Mutations in a minibinder against a Rhodothermus marinus DNA polymerase beta domain

The target is the DNA polymerase beta domain protein region from Rhodothermus marinus.

Target sequence: MSRLQRRVEIIQQLHRLLPELQEKFGVERLALYGSFARDQASEASDVDLIVHLNRPLGLDFIRLIDFLEAHLGRPVDLATYETLQRNLQQPHTARIAQRILRSLQYVSASQGH

Starting binder sequence: DKRRFLRRALRFLRELIEYLAEEGGERAAESFFGELDALEDELDKAEDEEEFDRIEDRIEIIVQYIYELLSP

Here is the predicted structure of the unmutated complex.
């Protein structure tokens, strides 16, 4: 069972992971969306993430999900920014993609906080 | 767990095949959906690492081929 986690805890964990994510998986940027980004997550909530990759991963994309789940201690719903952009162009997914895009909370490499 | 990993890989493959169909590759997608069904059945029956490795290798080959079809 997952412990209840707050948005700030998830962002801090992801920030600490960024160097390894970049090295192992080519992650350039990472953003939170969904209930965690709105600070409305429950104990049952998945962590919803958008990732910018510097290369296509193939099955390493699944390994990236597994890595994130292991370190965050809860299920992760991961999509690429490229997929989000394609969904913006599709009539049946455009509205959802627009909502996601507006809600992105980026994990910054530079500390402005 | 290798079985859990491969279940996720097959879901990823399904989404990729669906995208190929949307991009004008309907005939190729129909063939790949057939291979997907076969791979799901093989995974249900698989019991050892060698079987899991063969399934993973086939999924990887299909993913790479679809990426090539989608490449501009």
């Amino acid at each position: 069972m997952s412990r209840l986690q707050r948005r700030v805890e998830i962002i801090q964990q992801l920030h600490r992971l960024l160097p390894e994510l970049q090295e192992k998986f080519g992650v350039e940027r990472l953003a939170l969306y969904g209930s965690f980004a709105r600070d409305q997550a429950s104990e049952a909530s998945d962590v919803d993430l958008i990732v910018h990759l510097n290369r296509p991963l193939g099955l390493d994309f699944i390994r990236l999900i597994d890595f994130l789940e292991a370190h965050l201690g809860r299920p992760v719903d991961l999509a690429t920014y490229e997929t989000l952009q394609r969904n913006l162009q599709q009539p049946h997914t455009a509205r959802i993609a627009q909502r996601i895009l507006r809600s992105l909370q980026y994990v910054s490499a530079s500390q402005g906080h | 767990d290798k079985r859990r990993f491969l279940r996720r890989a097959l879901r990823f493959l399904r989404e990729l095949i669906e995208y190929l169909a949307e991009e004008g590759g309907e005939r190729a997608a129909e063939s790949f959906f057939g291979e997907l069904d076969a791979l799901e059945d093989e995974l249900d029956k698989a019991e050892d690492e060698e079987e899991f490795d063969r399934i993973e290798d086939r999924i990887e080959i299909i993913v790479q081929y679809i990426y090539e079809l989608l490449s501009p």

Every structure and outcome here is a computed prediction, with no laboratory measurement behind it.

1. Mutating the binder from F to M at position 5 and E to Q at position 22 weakens the modelled interaction. In the starting design, which remains the baseline, F5 on helix 1 rests against target I62 and R63, while E22 only grazes target Q90. The variant has no reliable placement. Losing the ring is the likelier cause, though the mutations are not separated.

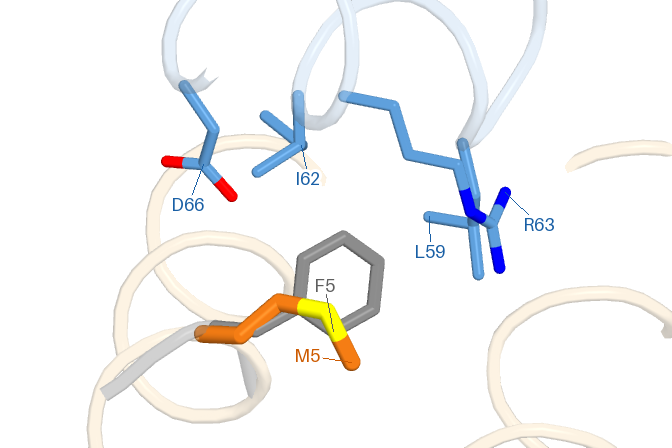
F to M at position 5, overlaid on the baseline pose near target L59, I62, R63 and D66, with the old side chain gray, the new one orange and target residues blue. Only one of the repeated predictions is pictured each time, with dashes for its possible hydrogen bonds; the text counts only contacts that most of the models share.

2. With V to I at position 63 and Q to F at position 64, both on helix 3, the modelled interaction gets stronger. Binder V63 scarcely reaches the target and Q64 has no stable partner; now I63 meets target L59 and F64 covers target P56 and G58. The added nonpolar contact plausibly outweighs the loss of salt bridges from binder R4 and R8 to target E69. This variant becomes the baseline.

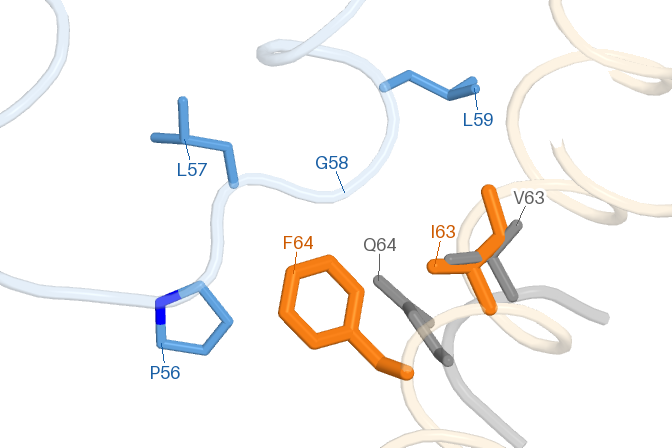
V to I at position 63 and Q to F at position 64, with target P56, L57, G58 and L59.

3. E to F at position 56, together with F to Q at position 64, gives a far poorer predicted binder with no dependable pose. Binder E56, on helix 3, forms a salt bridge with target R63 that phenylalanine cannot make. Glutamine at 64 also gives up the ring over target P56 and G58, so either loss could be responsible.

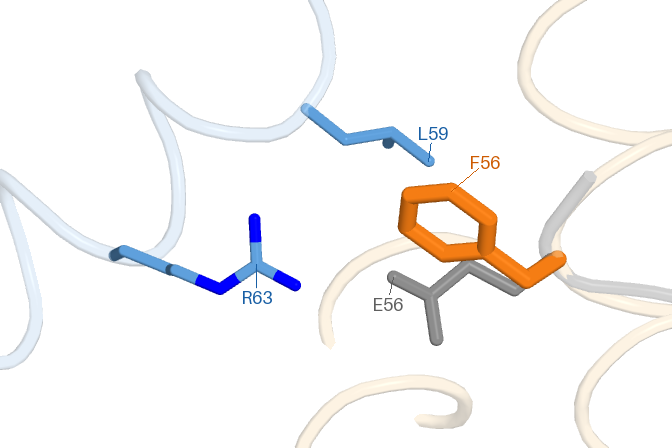
E to F at position 56, with target L59 and R63.

4. The mutations F to L at position 12 and Y to W at position 67 leave the modelled interaction much weaker. In the baseline, binder F12 lies against target F61, and binder Y67 against target P56 and G58. The variant cannot be placed with confidence; leucine may underfill the first site, or tryptophan crowd the second.

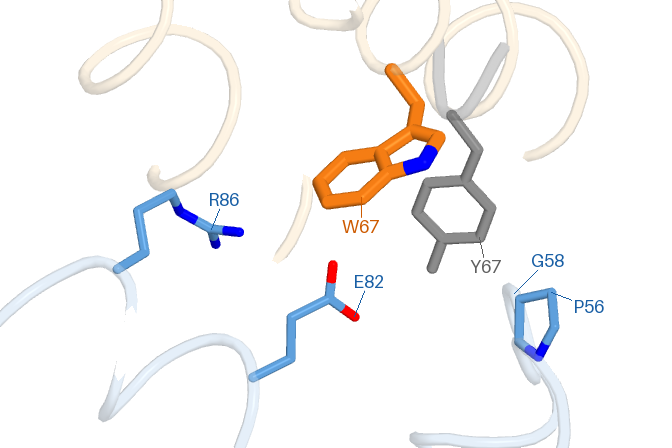
Y to W at position 67, with target P56, G58, E82 and R86.

5. F to D at position 5 alone makes a much poorer predicted binder, without a settled pose. The baseline's ring contacts target L59, I62 and R63. Aspartate puts a short, charged group beside those aliphatic side chains and near the target's acidic D66, which suggests that this site needs nonpolar bulk.

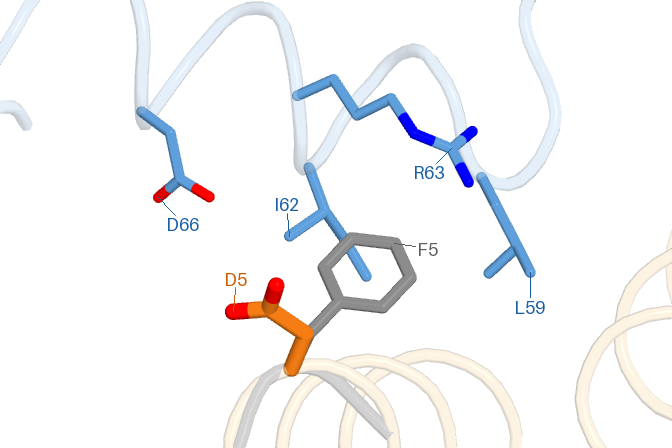
F to D at position 5, overlaid on the baseline pose near target L59, I62, R63 and D66.

6. Changing Y to Q at position 19 and E to S at position 23, on helix 1, strengthens the modelled interaction. Binder Q19 keeps the tyrosine's hydrogen bond to target R86 but not its packing, and S23 gives up the glutamate's hydrogen bond to target Q90. These contacts do not explain the gain. Both mutations enter the baseline.

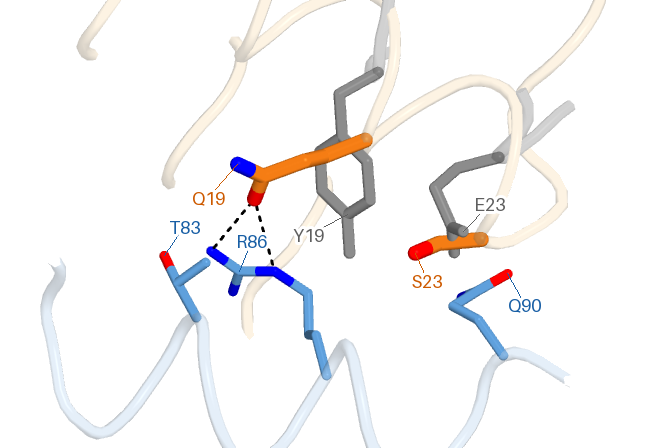
Y to Q at position 19 and E to S at position 23, with target T83, R86 and Q90.

7. A variant with A to Y at position 9 and E to R at position 22 is a far poorer predicted binder, and its pose is uncertain. Binder A9, on helix 1, sits against target L59, probably with little room for a ring. Binder E22 only skims target Q90, so crowding at 9 is the more natural explanation, though unproven.

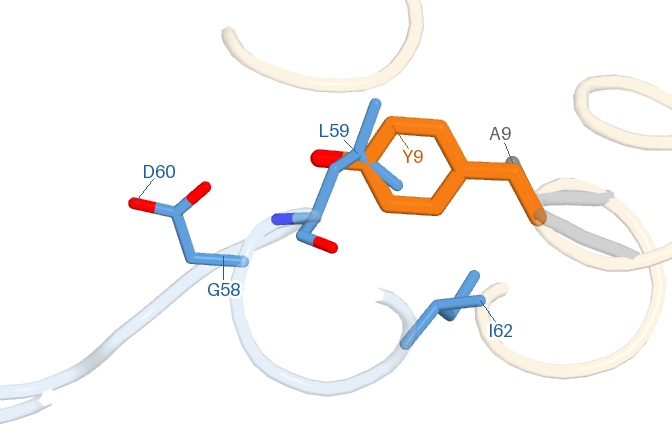
A to Y at position 9, overlaid on the baseline pose near target G58, L59, D60 and I62.

8. After A to G at position 9 and Q to E at position 19, the modelled interaction is stronger. Binder E19 replaces a neutral hydrogen bond with a salt bridge and packing against target R86. G9 only brushes target L59 and I62, while binder E60 gains contact with target G58. Charge pairing and a closer approach may both contribute. The pair is carried forward.

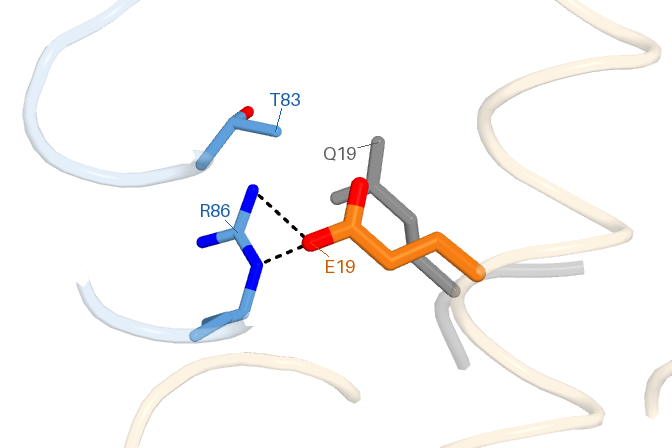
Q to E at position 19, with target T83 and R86.

9. E to W at position 60 with F to I at position 64 sharply weakens the modelled interaction and yields no credible pose. Binder E60, on helix 3, lies against target G58 and L59 and hydrogen-bonds to the L59 backbone. Tryptophan may be too bulky for that role, and branched isoleucine may cover target P56 and G58 less well than a flat ring.

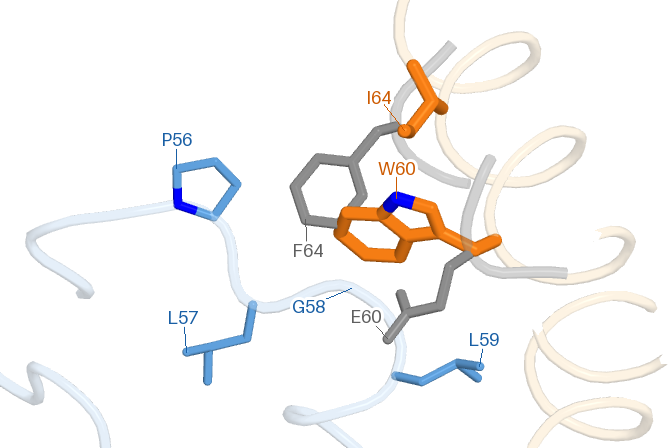
E to W at position 60 and F to I at position 64, with target P56, L57, G58 and L59.

10. Combining F to Y at position 5 with I to S at position 59 produces a far poorer predicted binder whose placement is unresolved. Binder F5 and I59 both contact target L59 in the baseline. Each mutation brings a hydroxyl to this nonpolar patch, and serine also removes bulk; either could disrupt the packing.

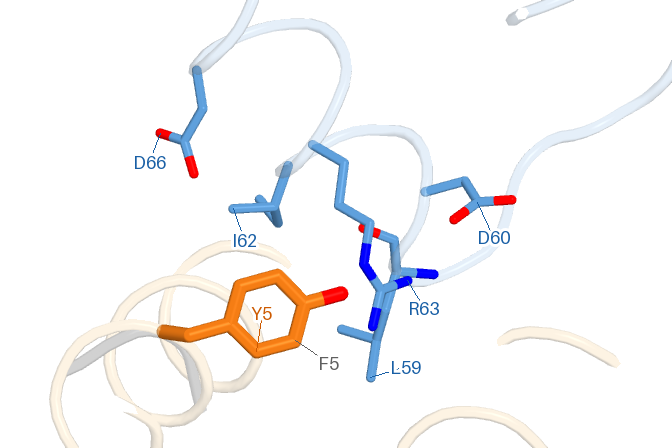
F to Y at position 5, overlaid on the baseline pose near target L59, D60, I62, R63 and D66.

11. The modelled interaction becomes much weaker with L to W at position 6 and E to W at position 56. Binder L6 hardly reaches target L59, whereas E56 touches it and pairs with target R63. No trustworthy pose emerges, possibly because the large rings crowd the leucine or because the salt bridge is forfeited.

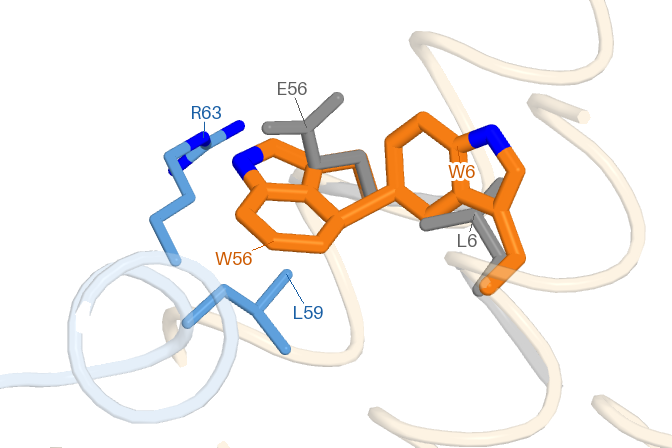
L to W at position 6 and E to W at position 56, overlaid on the baseline pose near target L59 and R63.

12. E to Q at position 60 and F to M at position 64 leave the modelled interaction about the same. Binder Q60 loses the glutamate's packing but keeps the hydrogen bond to the backbone of target L59, suggesting that this bond needs no charge. M64 still meets target P56, though not G58, which binder Y67 now contacts. The baseline is retained.

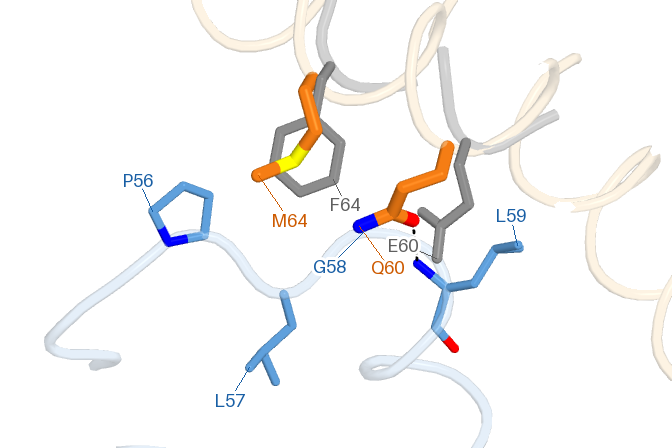
E to Q at position 60 and F to M at position 64, with target P56, L57, G58 and L59.

13. Mutating E to D at position 19 and E to R at position 60 gives a much poorer predicted binder. The shorter D19 loses the salt bridge to target R86. Binder R60 gains one with target D60, but drops the backbone hydrogen bond to target L59 and brings positive charge close to target R63. The new pairing apparently cannot offset these costs.

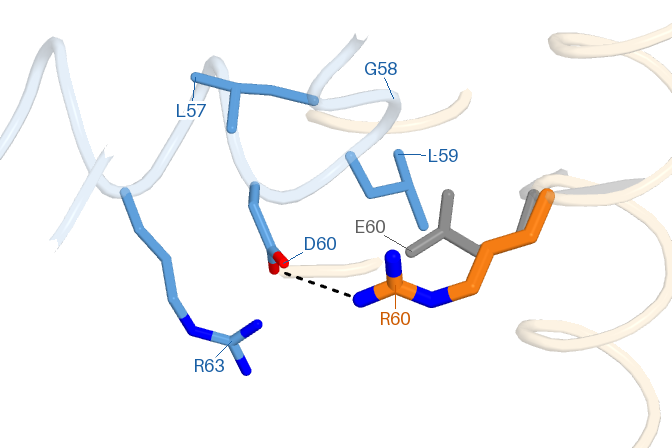
E to R at position 60, with target L57, G58, L59, D60 and R63.

14. On its own, E to F at position 60 greatly weakens the modelled interaction, leaving no convincing pose. The phenyl ring cannot reproduce the glutamate's hydrogen bond to the backbone of target L59. It may also bury that polar backbone without a partner.

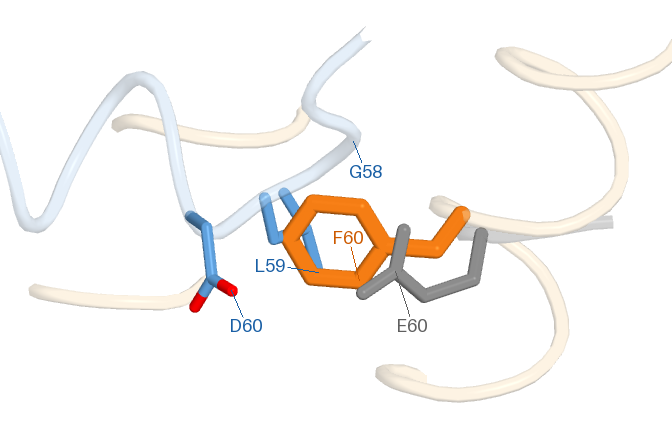
E to F at position 60, overlaid on the baseline pose near target G58, L59 and D60.

15. G to R at position 9 plus E to T at position 56 makes a far poorer predicted binder that cannot be reliably positioned. Arginine puts bulk and charge where binder G9 just skims target L59 and I62, and threonine cannot keep the salt bridge to target R63. Either change could account for the result.

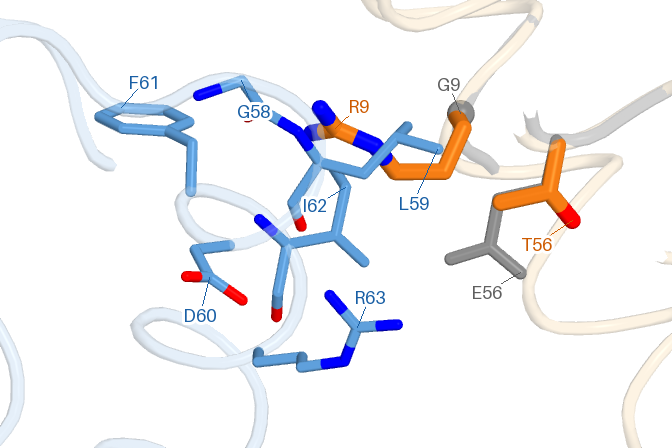
G to R at position 9 and E to T at position 56, overlaid on the baseline pose near target L59, I62 and R63.

16. With E to N at position 60, the modelled interaction gets stronger. Binder N60 keeps the hydrogen bond to the backbone of target L59 while shedding the glutamate's packing, and contact with target L57 passes from binder Y67 to F64. Since glutamine, in a paired variant, brings no gain, asparagine's shorter reach may matter as well as its neutrality. This becomes the baseline.

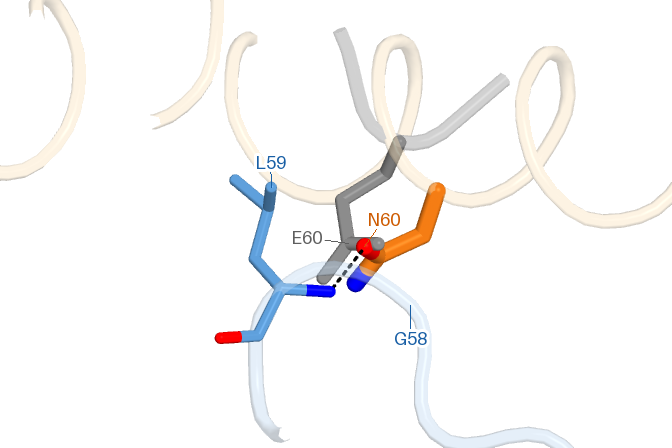
E to N at position 60, with target G58 and L59.

17. Y to E at position 67 gives an essentially unchanged predicted binder. The tyrosine rests on target P56, whereas glutamate makes only glancing contact with target P56 and E82. The ring seems dispensable in this baseline, perhaps because binder F64 already covers the loop. Y67 stays.

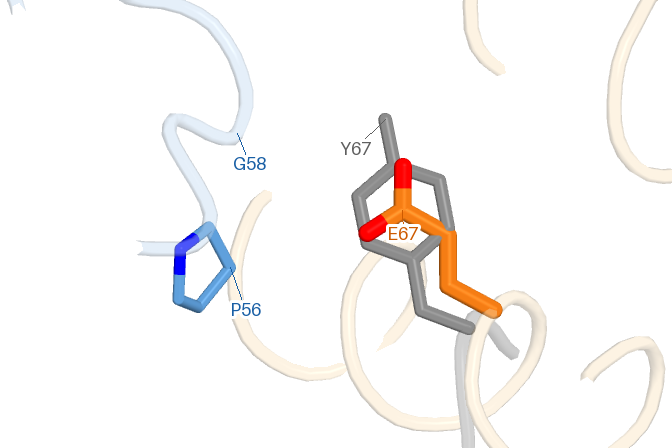
Y to E at position 67, with target P56 and G58.

18. L to F at position 13 and I to L at position 59 result in a poorer predicted binder. Binder L13 has no lasting target contact, yet F13 reaches target G58, L59 and I62, and the binder's new leucine still meets target L59. The added contacts do not explain the decline, although strain in a filled pocket is possible.

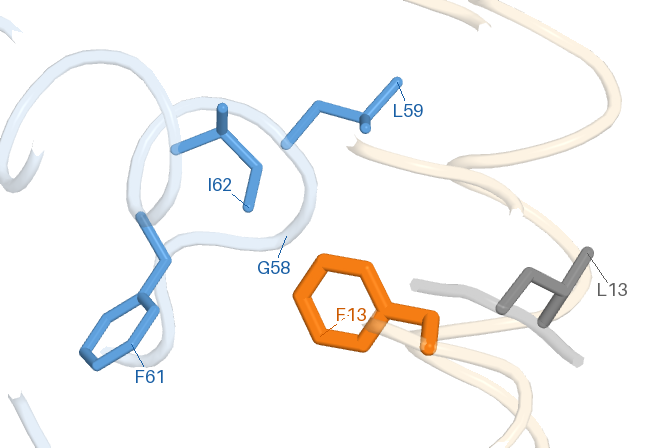
L to F at position 13, with target G58, L59, F61 and I62.

The best design is variant 16, a far better predicted binder than the start, with a confidently modelled interface. It carries G9, E19, S23, N60, I63 and F64.

Final binder sequence: DKRRFLRRGLRFLRELIEELAESGGERAAESFFGELDALEDELDKAEDEEEFDRIEDRINIIIFYIYELLSP

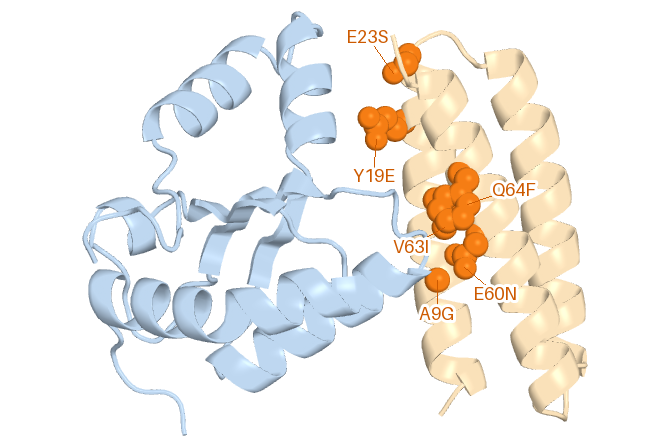
The final complex, with the target pale blue, the binder pale orange and side chains that differ from the start as orange spheres.

The predictions favor a close nonpolar fit around target L59, F61 and I62, supplied by binder F5, F12, I59 and I63, with a very small residue at position 9. Over the target's P56 to G58 loop they favor a hydrophobic side chain at binder position 64, where phenylalanine is retained and methionine appears tolerable. Position 67 is more permissive. Binder position 60 does best with a compact polar group, asparagine, that hydrogen-bonds to the backbone of target L59.

Around this core, the favored design has salt bridges from binder R8 to target D66, E56 to target R63, and E19 to target R86, which binder L70 also contacts. The predictions disfavor aspartate at binder position 5 and phenylalanine at 60. On the less certain evidence of paired mutations, they also argue against bulk at 6, 9 or 13, serine at 59, tryptophan or arginine at 60, shortening the acid at 19, and removing the acid at 56.